The target was the GIN domain-containing protein from Flavobacteriia annotated as a putative auto-transporter adhesin head, and the binder was a nanobody (VHH).

Target sequence: MKKLTLLLILFSATLFAQEPITTKLGDFNTVKVFNGLTVELKKSSGSKIEISGSQAEDVSVINSDGILKIRLKFPESFIAEDVKIVLHYAHDIAVLDANEGASIVSDEAIKQQHLEVRTQEGAKIKLDIDTKYLSVKSVSGGIISLTGVTESQTVEATTGGIYSAYGLQSKQAVVTSASGANVEVKASELLDANVRFGGSIYYKGTPEVLKTKIMIGGTIKDKN

Starting nanobody, numbered sequentially along its chain: QVQLQESGGGLVQAGGSLRLSCAASERTLDIAEVGWFRQAPGREREFLAQIFWGGGRTYYAESVKDRTTISRDNAKNTVYLEMNNLNADDTGIYFCAARVNVLTPGRGPKVYWGQGTQVTVSS

Predicted complex (target, then binder):
Amino acid sequence: MKKLTLLLILFSATLFAQEPITTKLGDFNTVKVFNGLTVELKKSSGSKIEISGSQAEDVSVINSDGILKIRLKFPESFIAEDVKIVLHYAHDIAVLDANEGASIVSDEAIKQQHLEVRTQEGAKIKLDIDTKYLSVKSVSGGIISLTGVTESQTVEATTGGIYSAYGLQSKQAVVTSASGANVEVKASELLDANVRFGGSIYYKGTPEVLKTKIMIGGTIKDKN
Amino acid sequence: QVQLQESGGGLVQAGGSLRLSCAASERTLDIAEVGWFRQAPGREREFLAQIFWGGGRTYYAESVKDRTTISRDNAKNTVYLEMNNLNADDTGIYFCAARVNVLTPGRGPKVYWGQGTQVTVSS
Repeated sequence: MKKLTLLLILFSATLFAQEPITTKLGDFNTVKVFNGLTVELKKSSGSKIEISGSQAEDVSVINSDGILKIRLKFPESFIAEDVKIVLHYAHDIAVLDANEGASIVSDEAIKQQHLEVRTQEGAKIKLDIDTKYLSVKSVSGGIISLTGVTESQTVEATTGGIYSAYGLQSKQAVVTSASGANVEVKASELLDANVRFGGSIYYKGTPEVLKTKIMIGGTIKDKN
Repeated sequence: QVQLQESGGGLVQAGGSLRLSCAASERTLDIAEVGWFRQAPGREREFLAQIFWGGGRTYYAESVKDRTTISRDNAKNTVYLEMNNLNADDTGIYFCAARVNVLTPGRGPKVYWGQGTQVTVSS
């Protein structure tokens, strides 16, 4: 009686947990996330995606020629409240692209030679990275926050885009900020900073070579 | 945590217009999008419109898109819903909701709801 009751309680607790939908994926090198979804990246031996929560079945995952698109099915694009997504990747991801209020995160550093990170329309990407070549594009109110190390970064922030990367150690940084965008970077060897149309660039470090250009208003400031 | 306060409800004449406000707390950088919904008596909650906080892209439910506008004022942390040519079928409780990005690994997004504001259309 008590042993059976204890087993029923434990079994009932597992029944409250929603089972993840797990899908094996083919190879991909580009990840695009939409519709306010949050994707957690996890390095793994095999490429797969795990989706759980009350509306997990409302998530569409399509891999087309190595471009993985993760979004909500229309017309329910706003109503998925409790959706958890874990993307397991076996190979380097060349492009991480968050759109429409989506988020991309990881509790592990992304370690690879090349990485491109993109946000737009209020989307957010927050990562710790260890790369050699980094490309960053933040537009239309997108936000990118990076920590860790890279050798060379190219940054474009426009239309209110935000890039927060004082915590990213870089040797070379080529930066454009325009149309009210805000960029924070750190560079030790080269900073090439270009501001247009009221953009802002704030930098740390003491780059051996500093090139600055302000066209049609804006700010470039040392924040050491 | 986001707190939402709706206002602008009340009695409206048929053929008239409404303008509802949804004031968000000062945590605006956490908000990814805001939506408006309504619930008529005895019916399920119905999506009306949404706006992304960054970039301002909008989507509308087909049933109301011809007479509805969603907009935002970032300086006031406020989202507005305007609807014209009201009829009795527009009577109900109108809710705003904010979807918030959760940047903690292992967590999904969160949606915060306002308490709602009553709109009554008299014929």

The site lay across several strands and their neighbouring loops. On the target, Phe78 and Ile79 offered a hydrophobic surface, Glu100 and Glu121 formed an acidic patch, and Ser103, Val105, Lys124 and Lys126 lay on strands facing the nanobody's CDR3. All structures and binding outcomes described here came from computer prediction, and none was measured. Every mutation was made in the nanobody, and each mutant was compared with the parent, the best design up to that point.

Gly35Tyr, in CDR1, was predicted to be tolerated, with no clear gain or loss. The glycine had only grazed target Phe78, whereas the tyrosine rested against target Ile79. Binder Phe52 gained contact with target Glu121, but binder Glu33 and Phe37 lost their packing on target Phe78. The added contacts may simply have offset those lost, and the parent was kept.

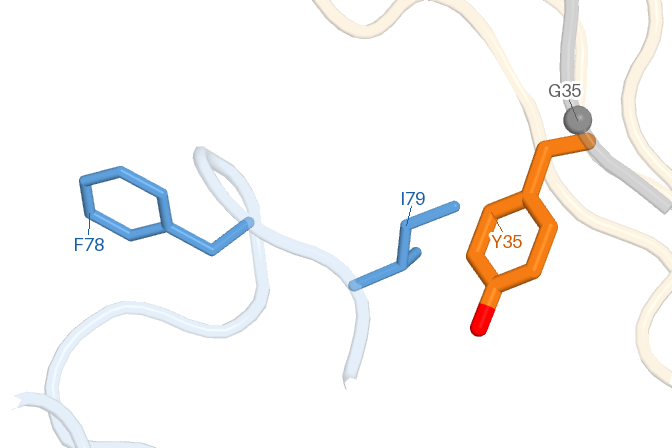
Gly35Tyr beside target Phe78 and Ile79, with the old side chain in gray, the new one in orange and target residues in blue. The close-ups each come from a single predicted structure, whose polar contacts are dashed; the text goes by what most predictions agree on, which may be fewer bonds.

Asn101Ser, in CDR3, gave a large predicted gain. Like the asparagine, the serine hydrogen-bonded to target Ser103 and the backbone of target Gly101, and lay against target Lys124. It also packed against that glycine and used its own backbone to hydrogen-bond to the lysine. The nanobody shifted, bringing its Tyr59 to target Glu76 and its Phe52 to target Glu121. The shorter side chain probably let the loop settle closer while remaining polar enough to satisfy its partners. This mutant became the parent.

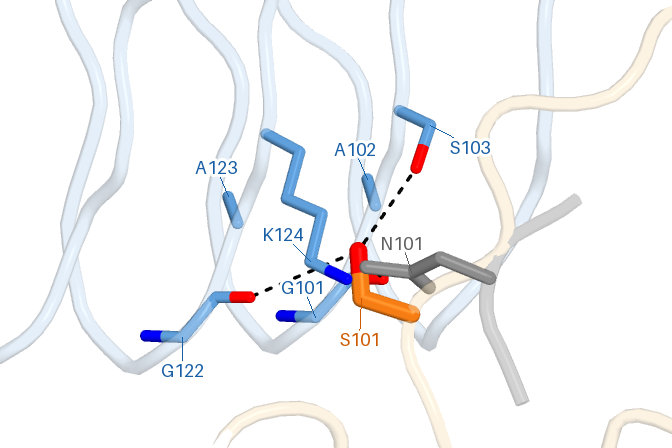
Asn101Ser with target Gly101, Ser103, Gly122 and Lys124.

Gly35Trp/Arg107Asn was predicted to be severely damaging. No reliable complex was obtained, so only the parent's contacts could be examined. There, binder Gly35 lay at the edge of target Phe78, and Arg107 in CDR3 formed a salt bridge with target Asp82. Neutral asparagine could not preserve that charge pair, and tryptophan may have crowded the interface, but the two effects could not be separated.

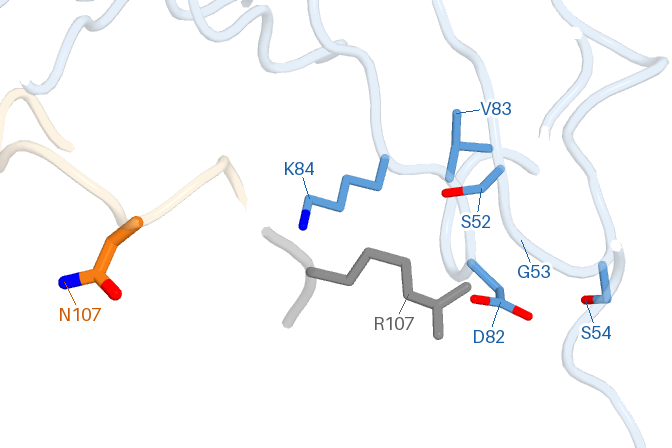
Arg107Asn, laid onto the parent's pose, near target Asp82, Val83 and Lys84.

Glu33Val, in CDR1, led to a predicted loss. Both side chains packed against target Phe78, so making the position hydrophobic brought no new partner. Elsewhere, binder Arg99 lost hydrogen bonds to the backbone of target Asn35 and Pro75. The glutamate may have helped to position that arginine, a reminder that a charged residue beside an aromatic ring is not necessarily misplaced. Glu33 was retained.

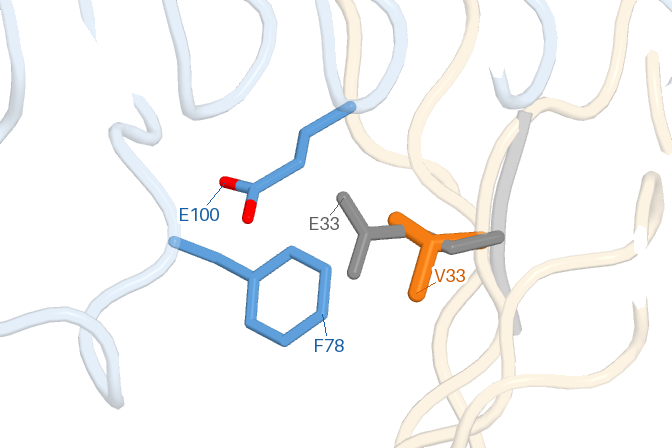
Glu33Val with target Phe78 and Glu100.

Gly55Ser, in CDR2, was predicted to be damaging. In the parent the glycine only brushed target Ser140, while the serine packed against target Glu121 and hydrogen-bonded to it. However, binder Tyr59 lost both its hydrogen bond and its packing with target Glu76. A local improvement had apparently been paid for further along the loop, and the mutation was dropped.

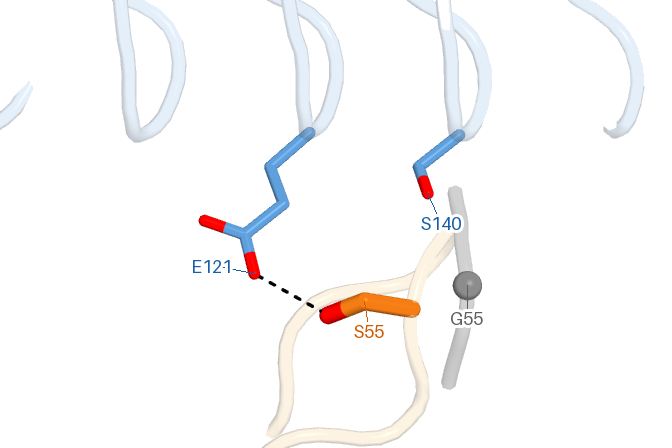
Gly55Ser with target Glu121 and Ser140.

For Gly35Ala/Phe52Ile, the predicted loss was large, and the mutant could not be placed on the target with confidence. In the parent, the ring of Phe52 in CDR2 lay against target Glu100 and Glu121. A branched isoleucine might cover those side chains less well than a flat ring, although the alanine introduced near target Phe78 could also have contributed.

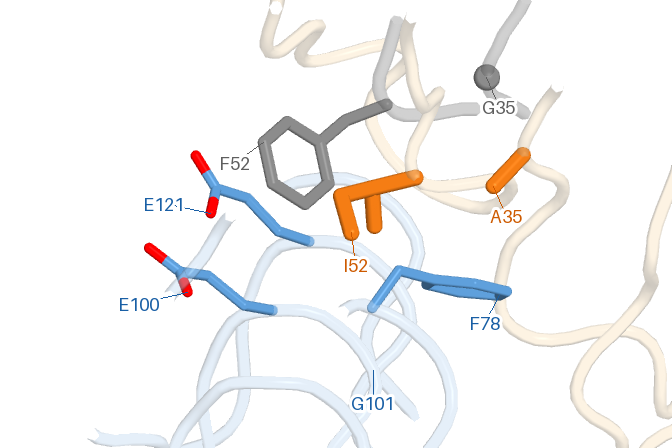
Gly35Ala/Phe52Ile with target Phe78, Glu100, Gly101 and Glu121.

Phe52Leu/Gly54Phe, both in CDR2, was predicted to be strongly damaging. The leucine still touched target Glu100 and Glu121. The new phenylalanine spread over target Glu121, Gly122, Ser140 and Gly141, where glycine had made hardly any contact. Yet the nanobody moved, and its Tyr59 and Ser101 no longer packed against target Glu76 and Gly101, respectively. Filling the space may have displaced the binder, though neither mutation was tested alone.

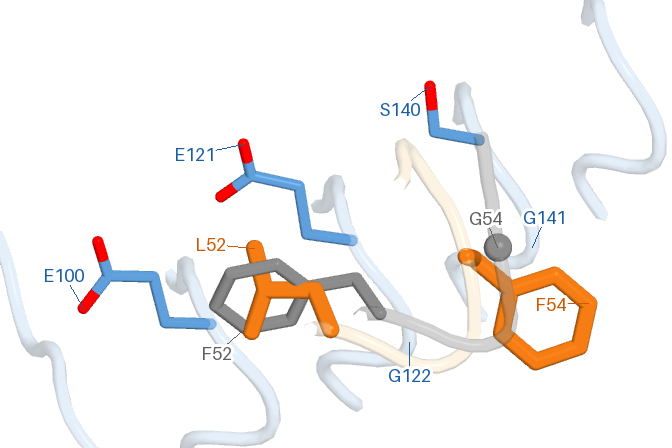
Phe52Leu/Gly54Phe with target Glu100, Glu121, Gly122, Ser140 and Gly141.

Phe52Tyr/Pro105Lys produced a large predicted loss. The tyrosine kept the packing on target Glu100 and Glu121. In CDR3, a proline that lightly touched target Glu40 and Val105 gave way to a lysine that formed salt bridges with target Glu40 and Asp107. These attractive local contacts did not explain the result. Binder Tyr59 did lose its hold on target Glu76, and either the added hydroxyl or the removal of proline's backbone restraint might have been costly.

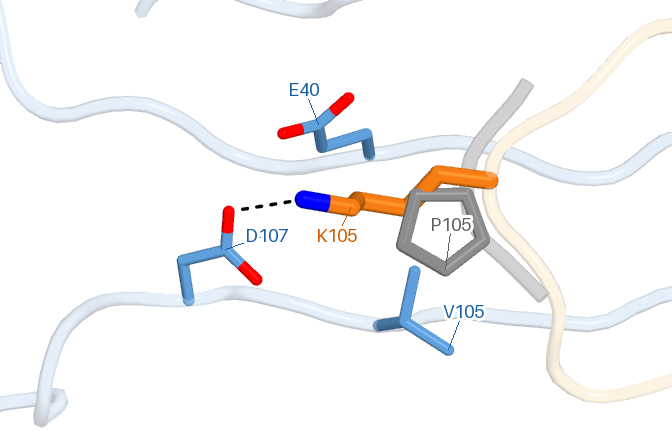
Pro105Lys with target Glu40, Val105 and Asp107.

The CDR3 mutant Arg107Asp/Val111Tyr was predicted to be highly damaging. Reversing the charge at binder position 107 removed the salt bridge with target Asp82, and the aspartate instead made a backbone hydrogen bond to target Thr38. The valine had contacted target Phe78 and Glu81, while the tyrosine covered the whole stretch between them and bonded to its backbone. Meanwhile, binder Ala97 lost contact with target Phe78. Either the extra bulk or a negative charge near an acidic loop could have outweighed the new contacts.

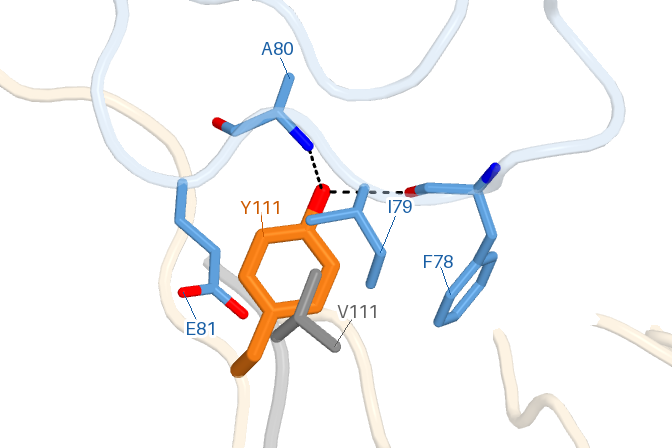
Val111Tyr with target Phe78, Ile79, Ala80 and Glu81.

With Val34Trp/Arg107Val came a large predicted loss, and no dependable binding arrangement emerged. Val34 in CDR1 had scarcely reached target Phe78, and a tryptophan there may have been hard to accommodate. The other mutation removed the charge that paired with target Asp82. Each replacement of binder Arg107 had now fared badly, suggesting that the arginine mattered, but each had come with another mutation. The parent still carried Asn101Ser alone.

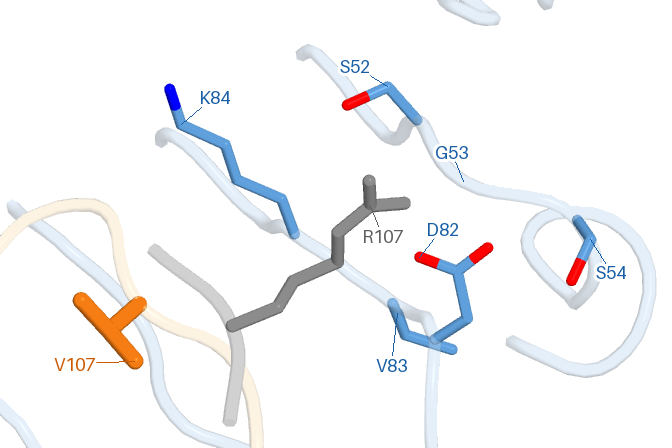
Arg107Val near target Asp82, Val83 and Lys84.

Pro109Ser/Lys110Arg, in CDR3, was predicted to be advantageous. The proline had made only glancing contact with target Glu81. The serine lay against target Gly36 and hydrogen-bonded to its backbone through both main chain and side chain, in keeping with serine having an amide hydrogen and a hydroxyl that proline lacks. At binder position 110, the lysine's hydrogen bond to target Thr38 was replaced by the arginine's salt bridge with target Glu81. Together these changes appeared to outweigh losses elsewhere, including the bond from binder Ser101 to target Ser103. Both mutations were carried into the new parent, their separate contributions unknown.

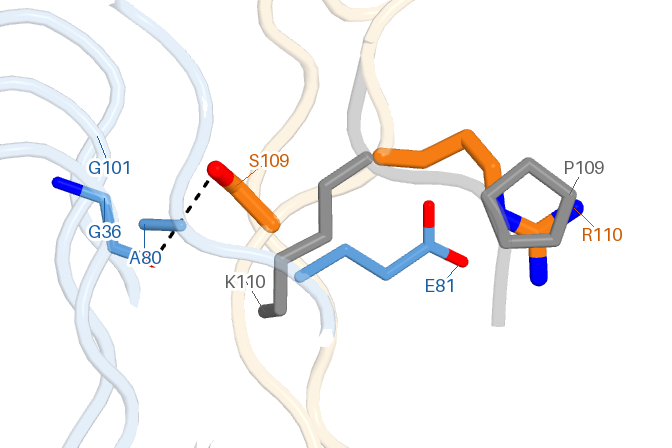
Pro109Ser/Lys110Arg with target Gly36, Ala80, Glu81 and Gly101, the old binder laid onto the new pose.

Arg99Thr, in CDR3, was predicted to be severely damaging and yielded no trustworthy complex. The arginine had stretched across target Asn35, Gly36 and Phe78, hydrogen-bonding to the backbone of the asparagine and the phenylalanine. Threonine was probably too short to do the same. An arginine can be valuable for its reach and its hydrogen-bond donors even without an acidic partner on the target.

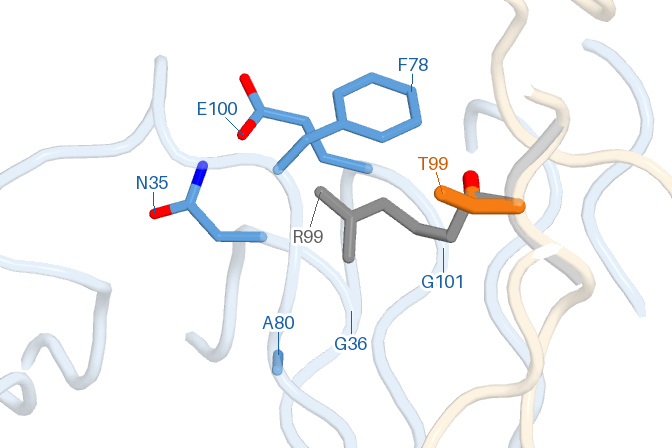
Arg99Thr, laid onto the parent's pose, with target Asn35, Gly36 and Phe78.

Phe52Leu/Ser101Asn incurred a large predicted loss, and its position on the target was left uncertain. It removed the aromatic ring from target Glu100 and Glu121, along with the serine that fitted against target Gly101 and Lys124 and bonded to the backbone of target Gly122. The earlier gain from Asn101Ser made the reversal a likely contributor, although the leucine may have added to the damage.

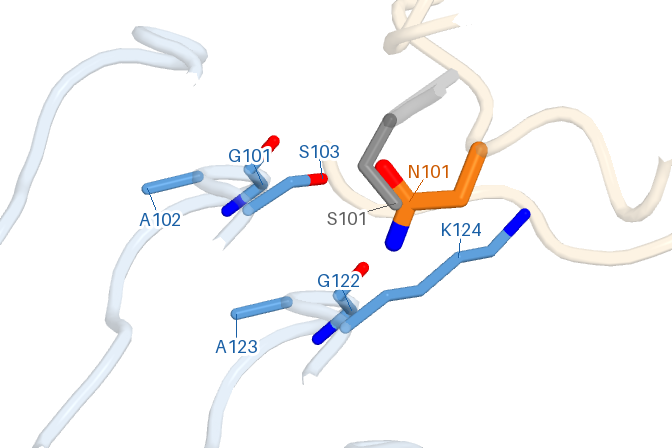
Ser101Asn, laid onto the parent's pose, with target Gly101, Ser103, Gly122 and Lys124.

Phe52His was predicted to be strongly damaging. The histidine kept contact with target Glu100 but not Glu121, the nanobody shifted, and its Tyr59 parted from target Glu76. This mutant isolated position 52 and suggested that a smaller, more polar ring could not hold CDR2 in place. Taken with the isoleucine, leucine and tyrosine mutants, it pointed to a preference for phenylalanine's particular shape and nonpolar surface.

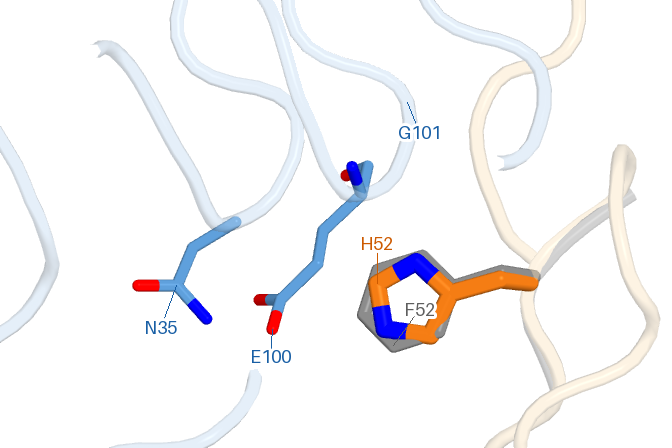
Phe52His with target Asn35, Glu100 and Gly101, the old binder laid onto the new pose.

For Arg57Pro, in CDR2, a large loss was predicted. The arginine had formed salt bridges with target Glu100 and Glu121, which the proline hardly reached. The nanobody moved, losing the packing of its Phe37 on target Phe78 and the hydrogen bond from its Tyr59 to target Glu76. The acidic patch probably needed a positive partner, and proline may also have distorted the backbone.

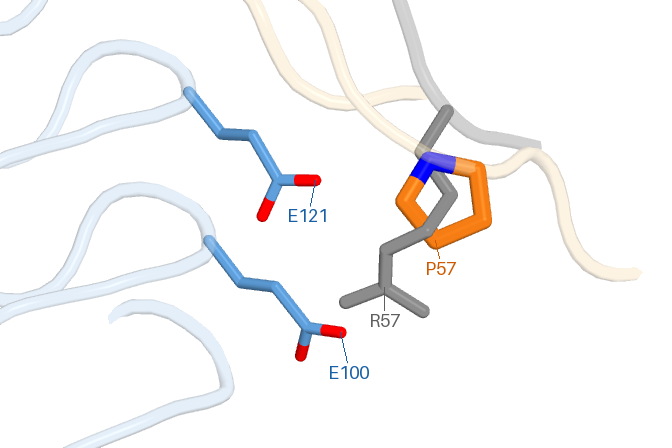
Arg57Pro with target Glu100 and Glu121, the old binder laid onto the new pose.

Ala32Lys/Gly55His was predicted to be very damaging, and no convincing complex was found. In the parent, Ala32 in CDR1 sat against target Gly122, and Gly55 in CDR2 skirted target Ser140. Both small residues were replaced by much larger ones, so crowding at either site was plausible. The parent was kept.

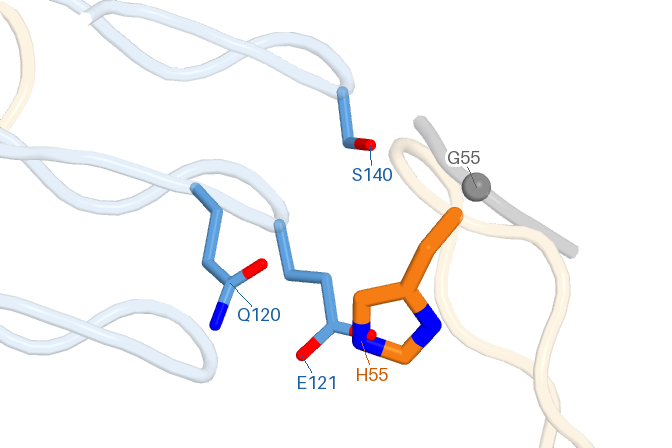
Gly55His, laid onto the parent's pose, with target Gln120, Glu121 and Ser140.

The best design overall was Asn101Ser/Pro109Ser/Lys110Arg. It showed a large predicted gain over the starting nanobody, and its interface was modelled with confidence.

Final sequence: QVQLQESGGGLVQAGGSLRLSCAASERTLDIAEVGWFRQAPGREREFLAQIFWGGGRTYYAESVKDRTTISRDNAKNTVYLEMNNLNADDTGIYFCAARVSVLTPGRGSRVYWGQGTQVTVSS

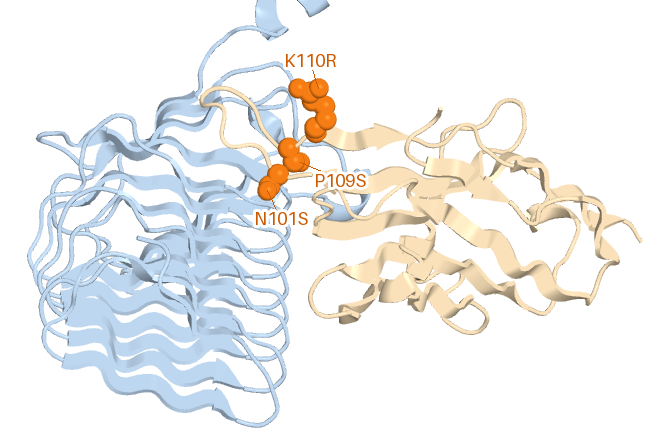
The final complex, with the target in pale blue, the binder in pale orange and the side chains of Asn101Ser/Pro109Ser/Lys110Arg as orange spheres.

Against this target, the predictions favored a CDR3 that lay close to the target's backbone. This meant a small polar serine at binder position 101, beside target Gly101, Gly122 and Lys124, and a long arginine at binder position 99, reaching target Asn35 and Phe78. Binder Ser109 and Arg110 were favored as a pair, facing target Gly36 and Glu81. In CDR2, the predictions favored the nonpolar ring of Phe52 and the positive charge of Arg57 at target Glu100 and Glu121. Binder Tyr59 was never mutated, but its contact with target Glu76 was lost in many poorer mutants. Target Phe78 remained surrounded by binder Glu33, Phe37, Gln50, Ala97 and Val111, with glutamate preferred to valine at position 33.

The predictions argued against shortening the arginines at binder positions 57 and 99, substituting Phe52 or enlarging Gly55. Less certainly, because only double mutants tested them, they also argued against replacing binder Pro105 or Arg107 and against adding bulk at binder positions 32, 34, 54 and 111. New contacts at a mutated residue often accompanied a predicted loss, so each had to be weighed against what changed across the rest of the interface.